Designing a minibinder against immunity protein 22

The target is immunity protein 22 from Alysiella filiformis.

Target sequence: MLLTDVSKRMVAIWLGTCDRDSEAELQYMNKTGKRKSQLSKDLNSPIDLDLFLWQTTDNDEILPVEQLVKQLHCDYDVDEIVRVAKEKGVLAGNRMFSYHFSEFTENEPNKSYCGLTFIGNFKMF

Starting binder: MKKKVIIEAVLFPGNFLFARMTDENGLRQRFLLLLDENKRDAESVAERFKKALELIYPGVSDLTYEVEVDEGEYYFYYRSKSLDVKLRVRLAN

In silico complex, binder last:
Amino acid sequence: MLLTDVSKRMVAIWLGTCDRDSEAELQYMNKTGKRKSQLSKDLNSPIDLDLFLWQTTDNDEILPVEQLVKQLHCDYDVDEIVRVAKEKGVLAGNRMFSYHFSEFTENEPNKSYCGLTFIGNFKMF
Amino acid sequence: MKKKVIIEAVLFPGNFLFARMTDENGLRQRFLLLLDENKRDAESVAERFKKALELIYPGVSDLTYEVEVDEGEYYFYYRSKSLDVKLRVRLAN
Repeated sequence: MLLTDVSKRMVAIWLGTCDRDSEAELQYMNKTGKRKSQLSKDLNSPIDLDLFLWQTTDNDEILPVEQLVKQLHCDYDVDEIVRVAKEKGVLAGNRMFSYHFSEFTENEPNKSYCGLTFIGNFKMF
Repeated sequence: MKKKVIIEAVLFPGNFLFARMTDENGLRQRFLLLLDENKRDAESVAERFKKALELIYPGVSDLTYEVEVDEGEYYFYYRSKSLDVKLRVRLAN
């Protein structure tokens, strides 16, 4: 579940490698008519598009997690994100998605989000 | 010294944008933005990218931009004290 508070400057981070093709990846995020997207269902929250980023490596290249976070993000504490990712067994990937000004709480351990793993909630500098 | 960034993007009929960004260090990435159904005009797309840039570069504030439309393509020029972005959007059929 997402809890949004603009004043806290928190960001929720997911990392990994997408487990489906491009069309299915887009469908994961899209609404179907008036139905919630699968992404919204997995986060147990509506998605504010202004707070959400879905980032990929240039040619779906798998990068070591340190390079992945540095290349896909500019101004967070890269070292802390990388440390927690490694603790969770995420050593490489080609995707990062982030939900800004929010904290996410998982209710299913080891859940896959389109092939990605929830890493944690981090402070923005 | 200002960070200089180049973005090439395609706006697809399903109201989504695929963007390829070359950042200030020459590193490339792609990102996906979703648009609301009635938000495909140049000014709406420019505002959507402004929000995304503020997330990618969270220390940047007061980002202003100019919009040009030429031959059915959008050209956006974002400026702040620390960041300049040149952005081109091609519309796909």

All structures and changes in binding described here are computed, not measured.

What does p.Phe12Arg do on the binder's first strand?

Prediction: The design binds better and becomes the parent. Neither side chain keeps a steady hold on the target, so direct contacts do not explain the gain. Elsewhere, binder Phe16 now meets target Asn30, and binder Ile56 meets target His73.

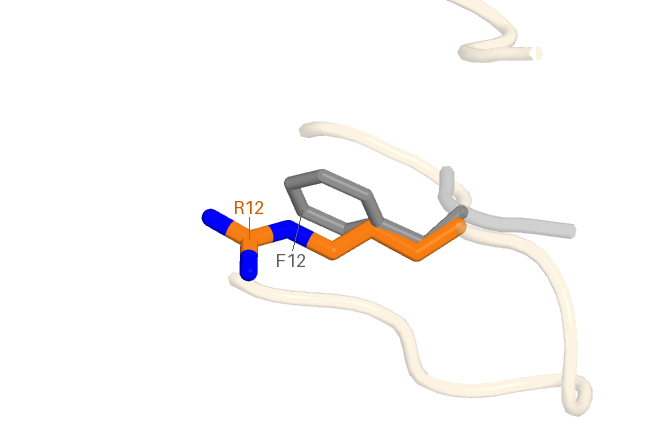
Close-up of p.Phe12Arg, old side chain gray and new one orange, with no target residue (blue in other close-ups) near enough to draw. Dashes in these pictures mark polar contacts in a single prediction; the text goes by what most predictions agree on, which may be fewer bonds.

How does p.Lys51Ser/p.Tyr57Val fare, in the first helix and the following loop?

Prediction: Affinity decreases sharply. Serine hydrogen-bonds to target Asp50 but cannot replace lysine's salt bridge. Valine loses tyrosine's contact with target His73, and binder Asp23 also lets go of that histidine. Either mutation could be responsible.

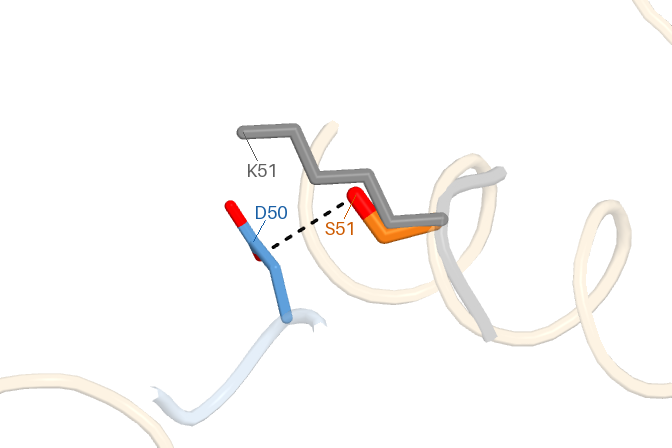
Close-up of p.Lys51Ser with target Asp50.

What happens with p.Arg30Leu, on the third strand?

Prediction: This design ranks far lower. Leucine keeps the backbone pairing with target Thr56, but loses arginine's salt bridge to target Asp60 and hydrogen bonds to the backbone of Thr57 and Asp58. A greasy side chain probably suits this acidic loop poorly.

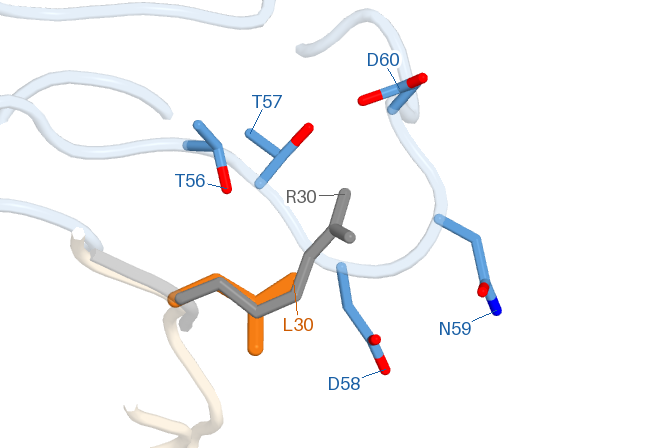
Close-up of p.Arg30Leu with target Thr56 through Asp60.

And p.Met21Glu/p.Lys51Glu, which puts acids on the second strand and the first helix?

Prediction: Binding is greatly diminished, and no reliable bound arrangement emerges. In the parent, Met21 rests against target His73 and Lys51 pairs with target Asp50. Glu51 would plausibly repel that aspartate, though Glu21 may contribute too.

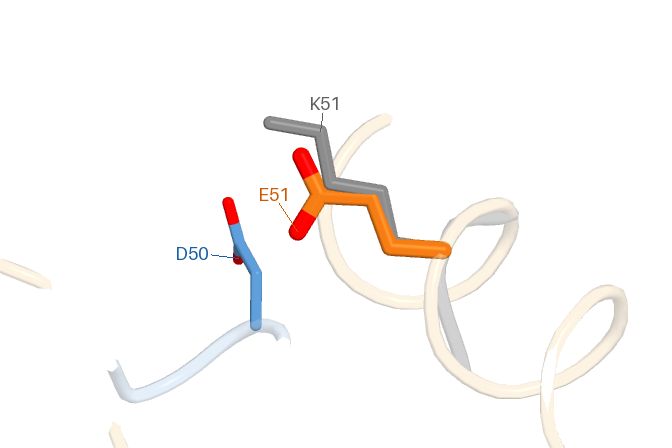
Close-up of p.Lys51Glu, laid onto the parent's pose, with target Asp50.

What follows from p.Gly14Leu/p.Arg20Glu, in a loop and on the second strand?

Prediction: The design binds worse. Leu14 only grazes target Gln27 and Asn30, where glycine had no steady contact. Glu20 replaces a salt bridge to target Asp58 with like charges side by side, and binder Arg30 loses its hold on target Thr57 and Asp58. Repulsion is a likely cause, but it is not tested separately.

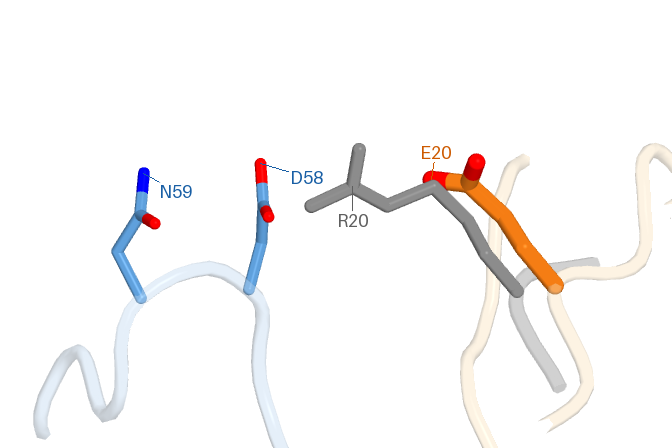
Close-up of p.Arg20Glu with target Asp58 and Asn59.

What does p.Ala52Gly do within the first helix?

Prediction: Affinity decreases. Alanine's light touch on target Leu53 disappears, as does the hydrogen bond from binder Asp23 to target His73. Glycine favors helices less than alanine does, so it may loosen this part of the binder.

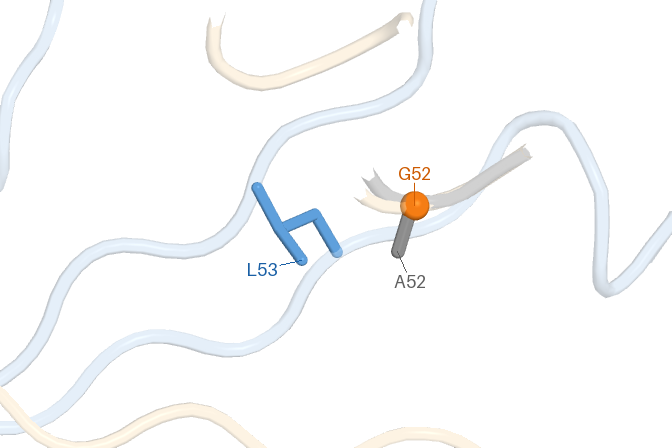
Close-up of p.Ala52Gly with target Leu53.

How about p.Phe18Val/p.Ile56Arg, on the second strand and the first helix?

Prediction: The pair ranks far lower, and the complex cannot be modelled with confidence. In the parent, Phe18 covers target Leu26, while Ile56 lies against target Leu53 and His73. Shrinking one and charging the other could each spoil nonpolar packing.

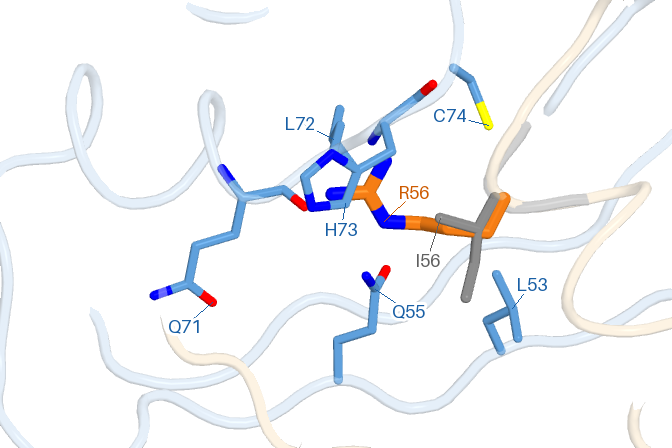
Close-up of p.Ile56Arg, laid onto the parent's pose, with target Leu53, Gln55 and Gln71 through Cys74.

What comes of p.Leu55Trp, also in that helix?

Prediction: Binding is about the same, so the parent stays. Tryptophan keeps leucine's contacts with target Leu51, Leu53 and His100 and also reaches Asp50, while binder Leu32 loses target Leu26. There seems to be room for the larger ring, but no net benefit.

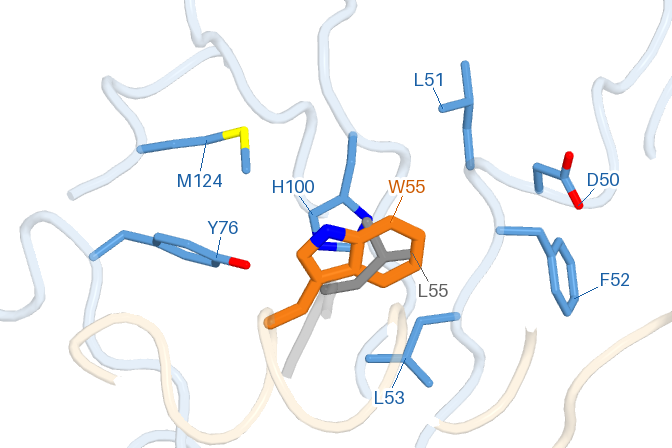
Close-up of p.Leu55Trp with target Asp50 through Leu53, Tyr76, His100 and Met124.

Returning to binder position 52, what does p.Ala52Asn do?

Prediction: It diminishes binding. Asparagine sits more fully against target Leu53 than alanine does, and binder Arg48 gains a salt bridge to target Asp50, though binder Arg30 loses its packing against target Thr56. Like glycine, asparagine is a poor helix former, which could account for both results.

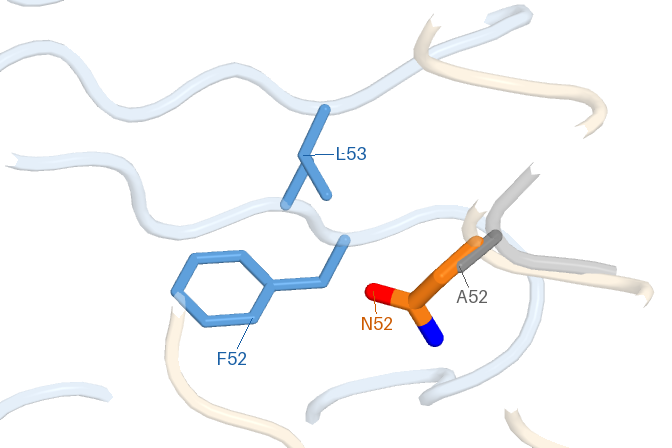
Close-up of p.Ala52Asn with target Phe52 and Leu53.

What about the neighboring helix mutations p.Leu55Trp/p.Ile56Met?

Prediction: Together they boost binding, and this design becomes the parent, retaining Arg12. Trp55 keeps leucine's contacts with target Leu51, Leu53 and His100 and adds a backbone hydrogen bond to target Asp75. Met56 keeps isoleucine's contact with target His73 but gives up Leu53. Since tryptophan alone is neutral, flexible methionine may help it settle, or may help independently; it is not tried alone.

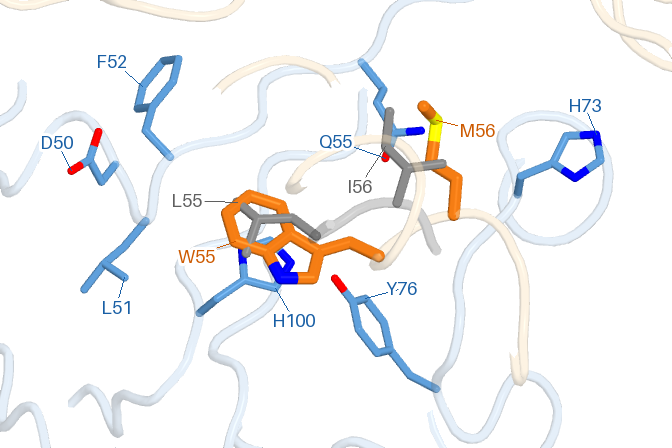
Close-up of p.Leu55Trp/p.Ile56Met with target Asp50, Leu51, Phe52, Gln55, His73, Tyr76 and His100.

Does p.Tyr57Phe matter, in the loop after the helix?

Prediction: Affinity is essentially unchanged, and the parent keeps Tyr57. Both rings lie against target His73, which suggests that the hydroxyl is dispensable.

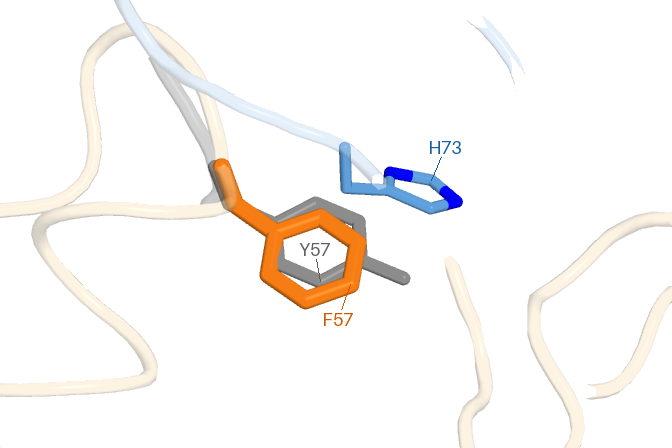
Close-up of p.Tyr57Phe with target His73.

How does the helix take p.Glu54Phe?

Prediction: The design ranks lower. Glutamate only brushes target Asp75, whereas phenylalanine reaches target Phe125. However, the backbone hydrogen bonds from binder Trp55 to target Asp75 and from binder Gln29 to target Leu72 are lost. The new contact may pull the binder out of its better seating.

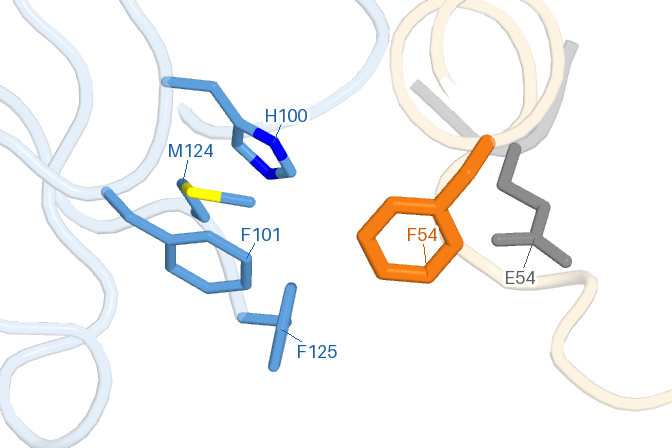
Close-up of p.Glu54Phe with target His100, Phe101, Met124 and Phe125.

What happens when strand and helix change together in p.Arg30Thr/p.Lys51Arg?

Prediction: Binding holds about level, and neither mutation is kept. Thr30 preserves the backbone pairing with target Thr56. It gives up the salt bridge to target Asp60, but also removes a positive charge near target Arg95. Arg51 maintains the salt bridge to target Asp50 and adds packing against it. Arg30 is thus replaceable here, perhaps because threonine is polar and favors strands, or because Arg51 compensates.

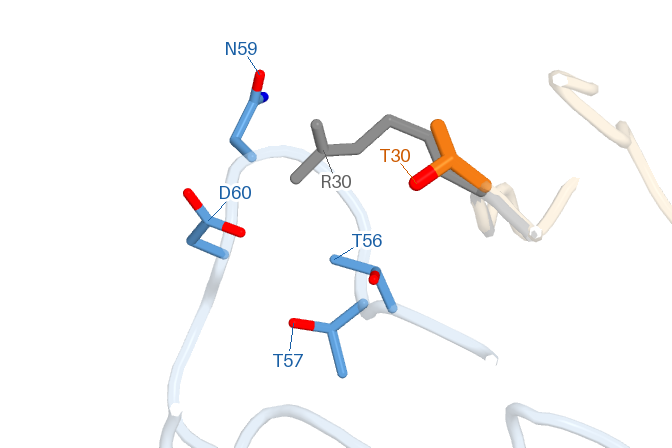
Close-up of p.Arg30Thr with target Thr56, Thr57, Asn59 and Asp60.

And how does p.Arg30Asn/p.Met56Ser compare with the parent?

Prediction: It binds much worse. Asn30 keeps the backbone pairing and hydrogen-bonds to target Asp58, in place of the salt bridge to Asp60. Ser56 scarcely reaches target His73, which methionine covered, and binder Asp23 loses its hydrogen bond there. Uncovering His73 may be costly, though asparagine's weak preference for strands could matter too.

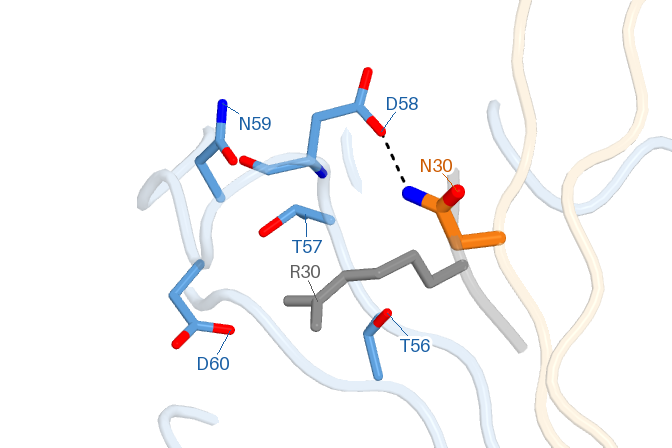
Close-up of p.Arg30Asn with target Thr56 through Asp60.

What is the effect of p.Leu32Ile, on the third strand?

Prediction: The design ranks about even with the parent, which is retained. Isoleucine keeps the backbone pairing with target Trp54 and the contact with Met29, while trading packing against Phe52 for Trp54. This nonpolar patch appears to accept either shape.

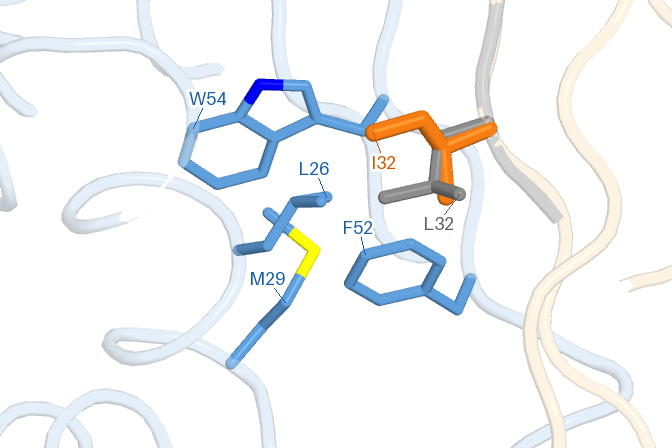
Close-up of p.Leu32Ile with target Leu26, Met29, Phe52 and Trp54.

What does p.Phe31Gln/p.Leu33Phe do on either side of that residue?

Prediction: Affinity decreases steeply, with no dependable placement of the binder. In the parent, Phe31 lies against target Leu53 and Gln55, while Leu33 just skims target Phe52 and Leu53. Glutamine may give up needed nonpolar cover, or Phe33 may crowd the paired strands.

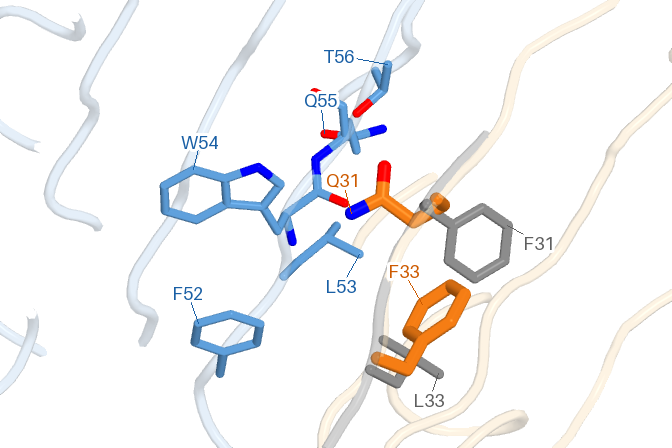
Close-up of p.Phe31Gln/p.Leu33Phe, laid onto the parent's pose, with target Phe52 through Thr56.

The best design overall carries p.Phe12Arg/p.Leu55Trp/p.Ile56Met. It is predicted to bind far better than the starting binder, with a confidently modelled interface.

Final binder: MKKKVIIEAVLRPGNFLFARMTDENGLRQRFLLLLDENKRDAESVAERFKKALEWMYPGVSDLTYEVEVDEGEYYFYYRSKSLDVKLRVRLAN

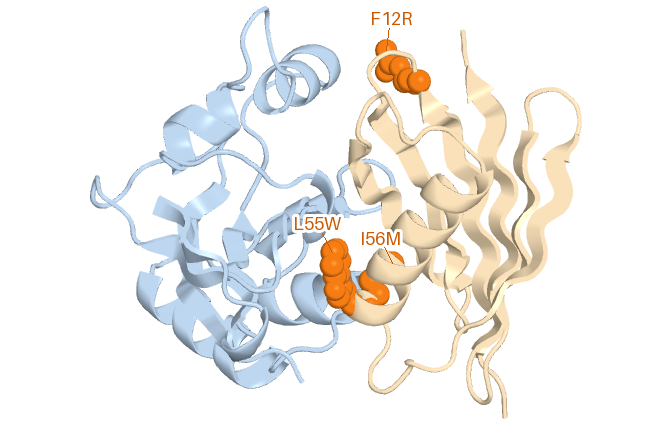
The final complex, with the target pale blue, the binder pale orange and the side chains that differ from the start as orange spheres.

What, then, does this target want? The predictions favor a binder strand that pairs through positions 30 and 32 with target Thr56 and Trp54. Position 32 takes leucine or isoleucine, and the best design has nonpolar Phe31 and Phe18 over target Leu53 and Leu26. Position 30 suits arginine, or threonine when accompanied by Arg51, but not leucine.

On the helix, the predictions favor alanine at 52 and Trp55 together with Met56, covering target Leu51, Leu53, His100 and His73. Either tyrosine or phenylalanine at 57 adds cover for His73. Positive side chains at binder positions 20 and 51 appear to suit target Asp58 and Asp50, though that evidence comes from paired mutations. Arg12 is favored for reasons the contacts leave unclear.

The predictions argue against acids facing those aspartates, glycine or asparagine at 52, phenylalanine at 54, and combinations that strip nonpolar cover from target Leu53 or His73.